# Nanobody variants against GTP cyclohydrolase 1

The target is GTP cyclohydrolase 1 from Helicobacter pylori.

Target sequence: MENFFNQFFENIGEDKNREGLKETPKRVQELWKFLYKGYKEDPRVALKSAYFQGVCDEMIVAQNIEFYSTCEHHLLPFLGNISLGYIPKEKIVGISAIAKLIEIYSKRLQIQERLTTQITETFDEIIEPRGVIVVCEAKHLCMSMQGVQKQNAIIKTSVLRGLFKKDPKTRAEFMQLLKS

Starting nanobody, numbered sequentially along the chain: EVQLVESGGGVVQPGGSLRLSCAASGFTDSPFIDYWYRQAAGIERELIASINSDGSKLYVDSVKGRFTISRDNSENTMYLQMNSLRAEDTGLYYCARKVVRERGNIKILNLSLEYWGQGTLVTVSS

Predicted complex (target, then binder):
């Protein structure tokens, strides 16, 4: 790793021996362990250990769960909020399990569409709800930092399964809950 | 006893306007979503608009730009202002409420519990 950082500093025209860069390789390596720890965790196991049996005729919405991820195209951040709604069949999860699922997938190299899809599909597979919907809203620093001057956009992705896909009323009720 | 009561229905010419009211009483101070549904003869009830307790609104495409949902929280009353009425808007108009439970970042909507009004008839004919 030290040789990697030496080559990097030289390639961008920096002095690798400059005092301000002495600890940078060590700090970056520790940061990468944190930012990409999702590769070392199994989201299926996290959900399986955290649901319980329950039958209810309810829509449950965990909203505005903050996340931070890394765009795989340029290794720059994208960040925002994820909301997940589901209608249980036999299994109910708490917000901490939903937050952990989001953390595992977001702490990887990602694209926003895949992040949204992976969360939704894993939840659908393990919890087996009557329906699930995941909405991700994010700002992408790669757009800002590459000189896109008028880009103040929030990029929105959503993935839906079951009743949320089949029933417009169910989908509208979820959207109303997000607006409040 | 909880109650929803609609009023303001009537007969109107095409292109005319009506304002429907839905007065709510007996509900606890919980968040909610209020709905306007309509039912034409021989057809299932259809959602047309909704408003939650914080004022956020949703409309179906067929009424966008013509209908406006609103509420007066001090009178616990929801309204539907209907403009540019068409013959297709004829039907029985119902208000309904679902109660929302909140704890932190979790919201729960009970899908089995709906409170309905009796309906008010709107007839659009020349």
């Amino acid at each position: 790793m030290e040789n990697f950082f030496n080559q990097f500093f030289e390639n961008i025209g920096e002095d690798k021996n400059r005092e301000g860069l002495k600890e940078t390789p060590k700090r970056v390596q520790e940061l990468w362990k944190f930012l990409y720890k999702g590769y070392k965790e199994d989201p299926r196991v996290a959900l399986k250990s955290a649901y319980f049996q329950g039958v209810c005729d309810e829509m449950i919405v965990a909203q505005n769960i903050e996340f931070y991820s890394t765009c795989e195209h340029h290794l720059l951040p994208f960040l925002g909020n994820i909301s997940l709604g589901y209608i249980p069949k036999e299994k109910i999860v708490g917000i901490s399990a939903i937050a952990k699922l989001i953390e595992i997938y977001s702490k990887r190299l990602q694209i926003q569409e895949r992040l949204t899809t992976q969360i939704t599909e894993t939840f659908d597979e393990i919890i087996e709800p009557r329906g699930v919907i995941v909405v991700c809203e994010a700002k992408h620093l790669c757009m800002s930092m590459q000189g896109v001057q008028k880009q103040n956009a929030i990029i929105k992705t959503s993935v839906l399964r079951g009743l949320f896909k089949k029933d417009p009323k169910t989908r509208a009720e979820f959207m109303q809950l997000l607006k409040s | 006893e909880v109650q929803l009561v609609e009023s303001g229905g009537g007969v109107v010419q095409p292109g005319g306007s009506l304002r429907l009211s839905c007065a709510a009483s007996g509900f606890t101070d919980s968040p909610f979503i209020d709905y306007w549904y309509r039912q034409a003869a021989g057809i299932e009830r259809e959602l047309i608009a909704s408003i939650n307790s914080d004022g956020s609104k949703l409309y179906v495409d067929s009424v966008k730009g013509r209908f406006t949902i609103s509420r007066d929280n001090s009178e616990n009353t929801m309204y539907l202002q209907m403009n540019s009425l068409r013959a297709e808007d004829t039907g029985l108009y119902y208000c309904a409420r679902k109660v929302v439970r909140e704890r932190g970042n979790i919201k729960i909507l009970n899908l089995s519990l709906e409170y309905w009004g009796q309906g008010t008839l709107v007839t659009v004919s020349s």

All structures and outcomes here are computed rather than measured, so read every effect on binding as a prediction.

## 1. Position 106

Q: In the binder's CDR3 loop, I106 rests against target A62 and I95. What does changing I to L at position 106 do?

A: The change is predicted to be neutral, and the starting design stays. Leucine keeps target A62 and trades I95 for I60, apparently an even exchange of hydrophobic contacts.

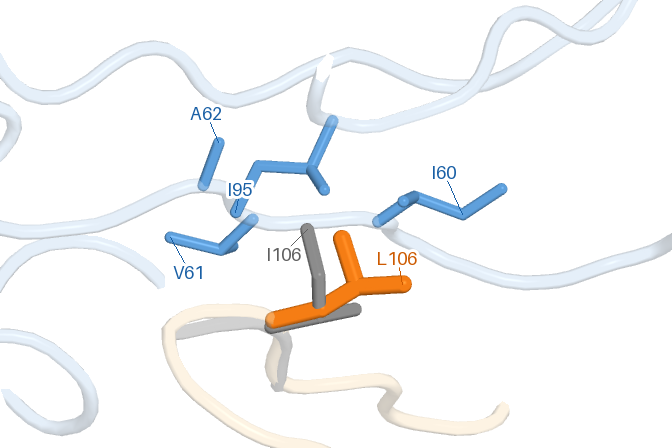
I to L at position 106, with the old side chain gray, the new one orange, and target I60, A62 and I95 blue. Here and below, any dashes link polar atoms that lie close in one sampled model; the text counts only contacts that most of the models share.

## 2. Position 109

Q: Binder L109 makes a backbone hydrogen bond with target M59 and leans on E173. How does L to K at position 109 fare?

A: It is predicted to be strongly deleterious. The lysine cannot be placed reliably, so contacts offer no explanation, though burying a charge may be costly.

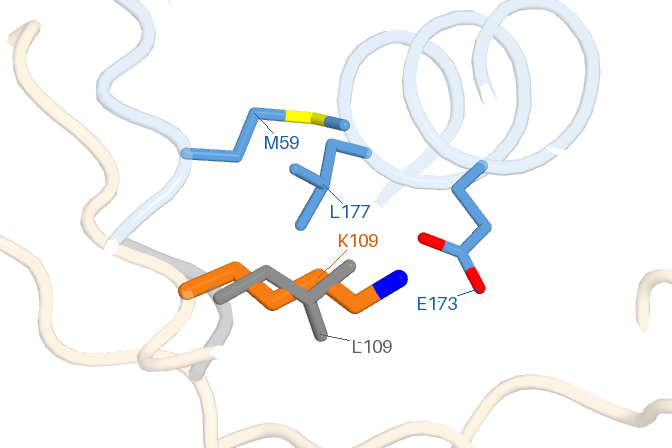
L to K at position 109, with target M59, E173 and L177.

## 3. Position 110

Q: Binder N110 only grazes target D57 and E58. What follows from N to Y at position 110?

A: The variant underperforms in silico. Tyrosine lies against target E58 and binder L109 reaches target L177, but binder S112 loses its packing against target D57. The ring may disturb its neighbors.

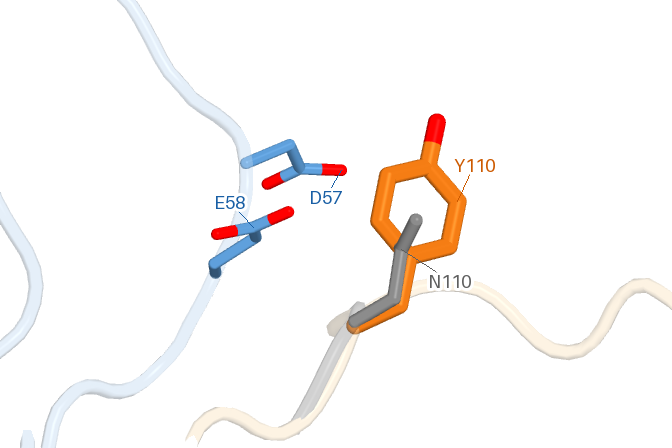
N to Y at position 110, with target D57 and E58.

## 4. Positions 101 and 107

Q: Binder R101 forms a salt bridge with target E58. Binder K107 pairs backbones with target V61 and hydrogen-bonds to Q63, L177 and S180. What if we combine R to Y at position 101 with K to H at position 107?

A: This variant is predicted to bind more weakly. Tyrosine finds no lasting partner, and histidine keeps only target V61 and Q63. Either the lost salt bridge or the lost hydrogen bonds could be responsible.

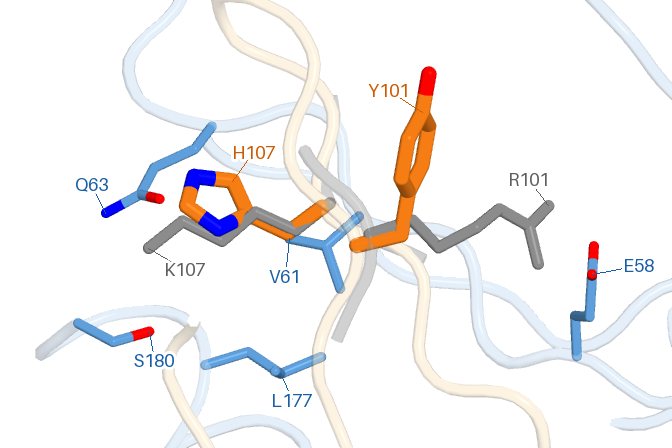
R to Y at position 101 and K to H at position 107, with target E58, V61, Q63, L177 and S180.

## 5. Positions 30 and 31

Q: Binder S30 and P31, in CDR1, have no consistent contact with the target. What comes of S to T at position 30 together with P to L at position 31?

A: The pair is predicted to be beneficial, giving the best design so far. Neither new residue engages the target steadily, so contacts do not explain the gain. Loop shape may matter, but neither change can be credited alone.

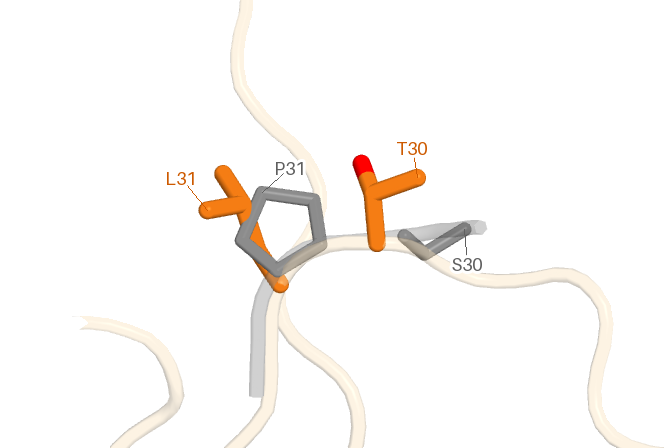
S to T at position 30 and P to L at position 31, with no target residue near enough to draw.

## 6. Position 110

Q: Binder N110 sits at the fringe of the target's acidic D57 and E58. What would you expect from N to R at position 110?

A: The change is predicted to destabilize the complex. Arginine hardly engages either acid, while binder E114 loses its salt bridge to target K169 and packing loosens at target D57 and M59. As with tyrosine, added bulk may unsettle the loop.

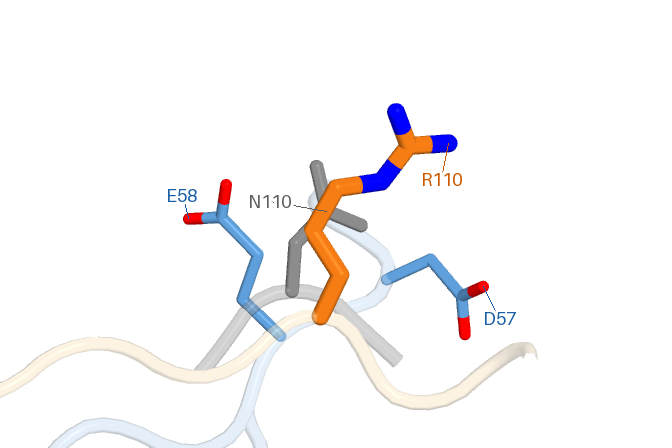
N to R at position 110, with target D57 and E58.

## 7. Position 50

Q: Binder S50, in CDR2, hydrogen-bonds to target Q176. How does S to Q at position 50 compare?

A: Weaker binding is predicted. Glutamine only brushes target Q176, nearby hydrogen bonds rearrange, and binder D54 loses contact with target S180. The longer side chain probably cannot reproduce serine's short-range bond.

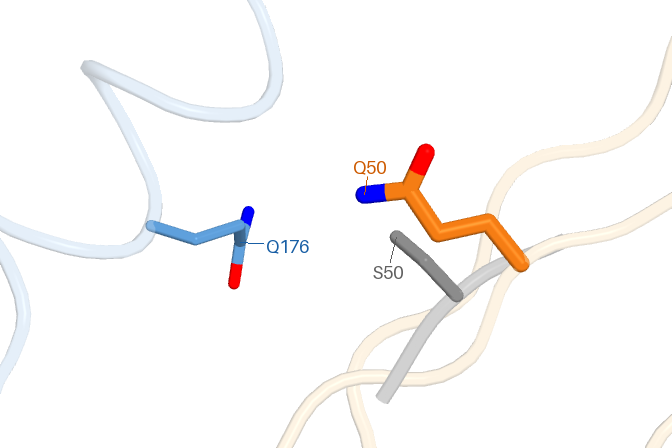
S to Q at position 50, with target Q176.

## 8. Position 112

Q: Binder S112 touches and hydrogen-bonds to target D57. What is the effect of S to A at position 112?

A: It is predicted to be neutral and is not kept. Alanine still touches target D57 and bonds to it backbone to backbone, suggesting that the hydroxyl is dispensable.

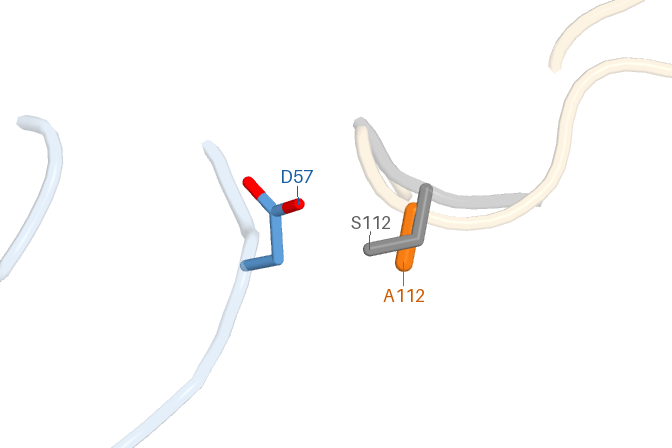
S to A at position 112, with target D57.

## 9. Position 108

Q: Binder I108 lies against target E58. What happens with I to F at position 108?

A: The variant roughly ties in silico with the best design so far, so isoleucine stays. The ring reaches target I60 as well as E58, but binder N105 loses a hydrogen bond to the backbone of target Q63. These effects may cancel.

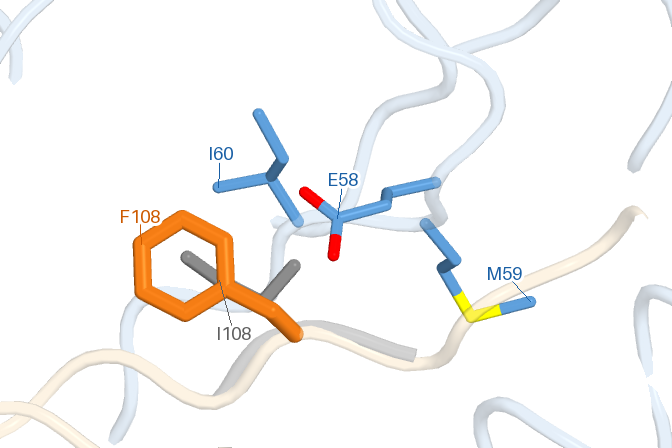
I to F at position 108, with target E58, M59 and I60.

## 10. Position 107

Q: Besides pairing with target V61, binder K107 hydrogen-bonds to target Q63, S180 and the backbone of L177. Where does K to F at position 107 lead?

A: It is predicted to be deleterious. Phenylalanine keeps the backbone pairing and contacts target V61, Q63 and L177, but its ring cannot make lysine's hydrogen bonds. Histidine also lost some of them, so a long reach and a polar tip seem to matter.

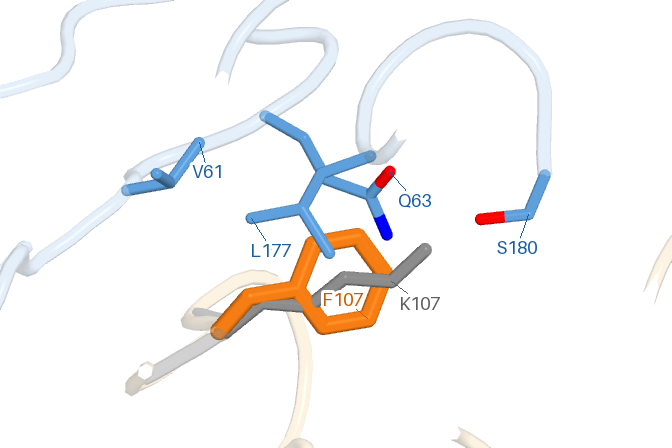
K to F at position 107, with target V61, Q63, L177 and S180.

## 11. Position 52

Q: Binder N52 hydrogen-bonds to the backbone of target Q176. How does the complex respond to N to I at position 52?

A: The change is predicted to stabilize the complex and joins T30 and L31 in the best design so far. Isoleucine nestles against target Q176, L177 and S180. Nonpolar packing at this helix end probably outweighs the lost bond.

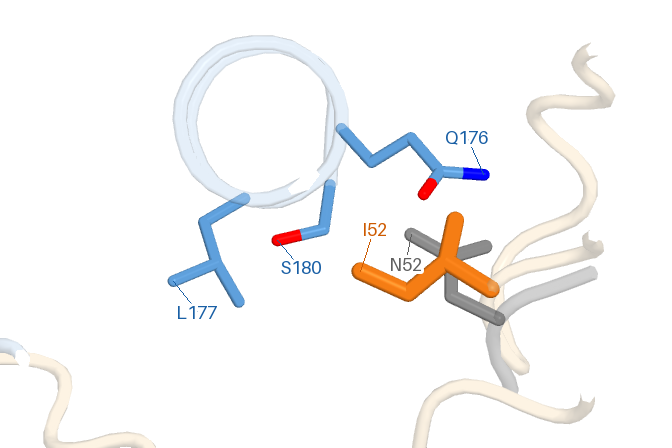
N to I at position 52, with target Q176, L177 and S180.

## 12. Positions 98 and 114

Q: Binder K98 forms a salt bridge with target E173, close to the like-charged target K169, which pairs with binder E114. What results from K to Y at position 98 plus E to R at position 114?

A: The variant is predicted to bind far more weakly. Both new residues merely skim target E173, and both salt bridges vanish. Binder Y37 and R101 also lose their bonds to target K169 and E58, respectively. Broken charge pairing is the likely cause, though each change's share is unknown.

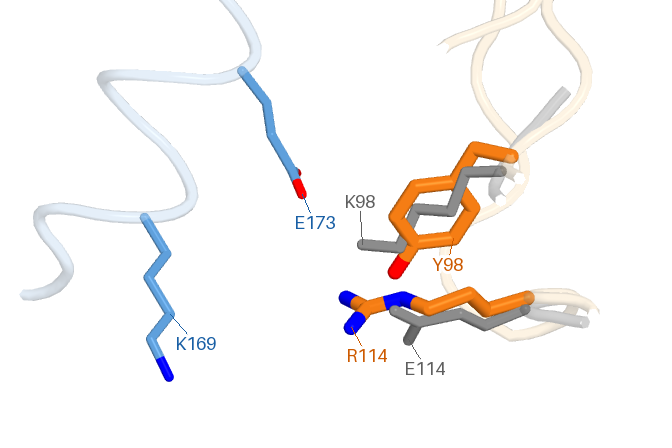
K to Y at position 98 and E to R at position 114, with target K169 and E173.

## 13. Position 35

Q: Binder Y35, in CDR1, hydrogen-bonds to target E173. What does Y to F at position 35 bring?

A: In silico, it underperforms the best design so far. The ring still meets target E173, but the hydrogen bond is gone and a few contacts elsewhere lapse. The buried or partly covered acid may need the hydroxyl as a partner.

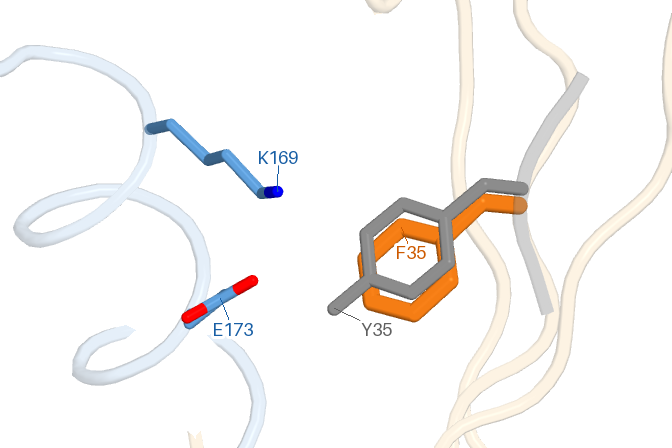
Y to F at position 35, with target K169 and E173.

## 14. Position 50

Q: Binder S50 offers target Q176 a hydrogen bond. What about S to G at position 50?

A: This is predicted to be strongly deleterious. Glycine, with no side chain, scarcely reaches target Q176. Taken with the glutamine variant, this suggests that the site needs both small size and a hydrogen-bonding group.

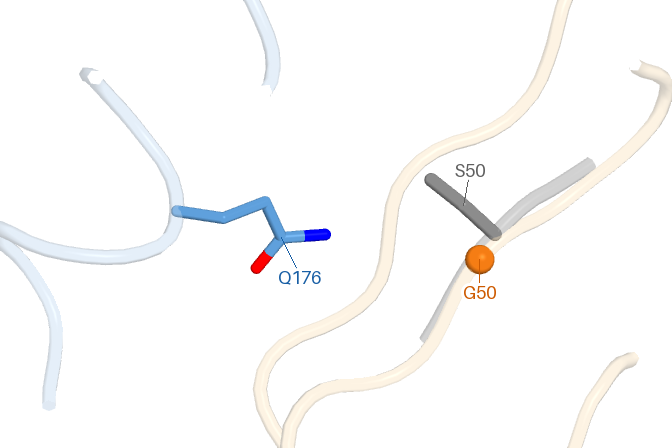
S to G at position 50, with target Q176.

## 15. Position 58

Q: Binder L58, in CDR2, contacts target A172 and Q176. How does L to Y at position 58 turn out?

A: The variant is predicted to bind more tightly and becomes the best design so far. Tyrosine rests on target A172, binder S50 and S56 gain contacts with target Q176, and binder L47 meets target K169. The ring may seat this face better against the helix.

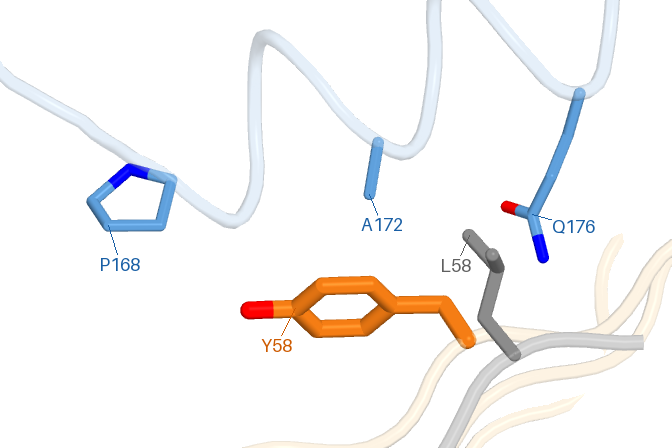
L to Y at position 58, with target P168, A172 and Q176.

## 16. Position 51

Q: Binder I51 has only marginal contact with target Q176. What do you expect of I to L at position 51?

A: The change is predicted to be neutral and is left out. Leucine is equally peripheral, which may explain the tolerance, although binder S50 loses its backbone bond to target Q176.

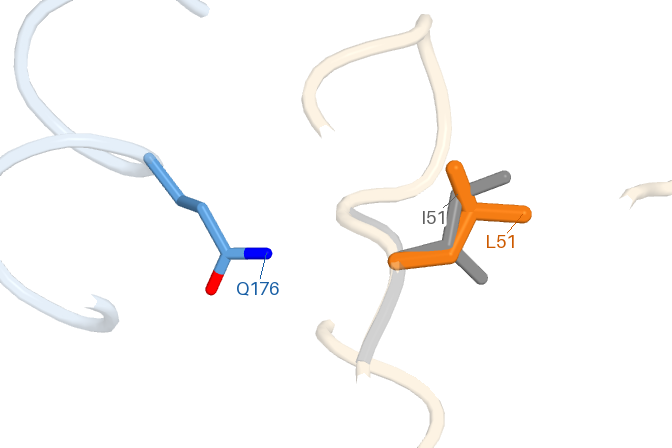
I to L at position 51, with target Q176.

## What the predictions favor

The best design overall is variant 15, carrying T30, L31, I52 and Y58. It far outperforms the start in silico, and its interface is modeled with confidence.

Final sequence: EVQLVESGGGVVQPGGSLRLSCAASGFTDTLFIDYWYRQAAGIERELIASIISDGSKYYVDSVKGRFTISRDNSENTMYLQMNSLRAEDTGLYYCARKVVRERGNIKILNLSLEYWGQGTLVTVSS

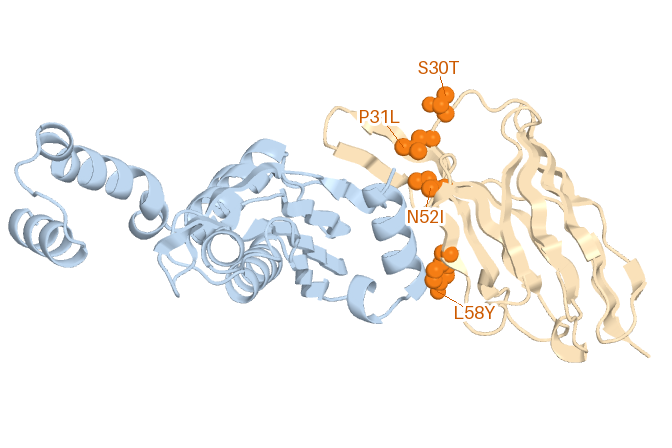
The final complex, with the target pale blue, the binder pale orange, and side chains that differ from the start as orange spheres.

Along target D57 to Q63, the predictions favor a CDR3 that pairs backbones through binder N105, K107, L109 and L111. They prefer a long hydrogen-bond donor at 107, nonpolar leucine at 109 and compact asparagine at 110. Binder positions 106, 108 and 112 tolerate the modest changes tried, as does 51 in CDR2.

Along the target helix, they favor the complementary charges of binder K98 and E114 facing target E173 and K169. They also favor hydroxyls on binder Y35 and S50 for target E173 and Q176, a hydrophobic side chain at 52 and tyrosine at 58. Binder T30 and L31 are favored as a pair, for unclear reasons.

The predictions argue most strongly against lysine at binder position 109, glycine at 50, and replacing the charges at 98 and 114 together. They also disfavor bulky residues at 50 or 110, an aromatic ring at 107, and losing the hydroxyl at 35.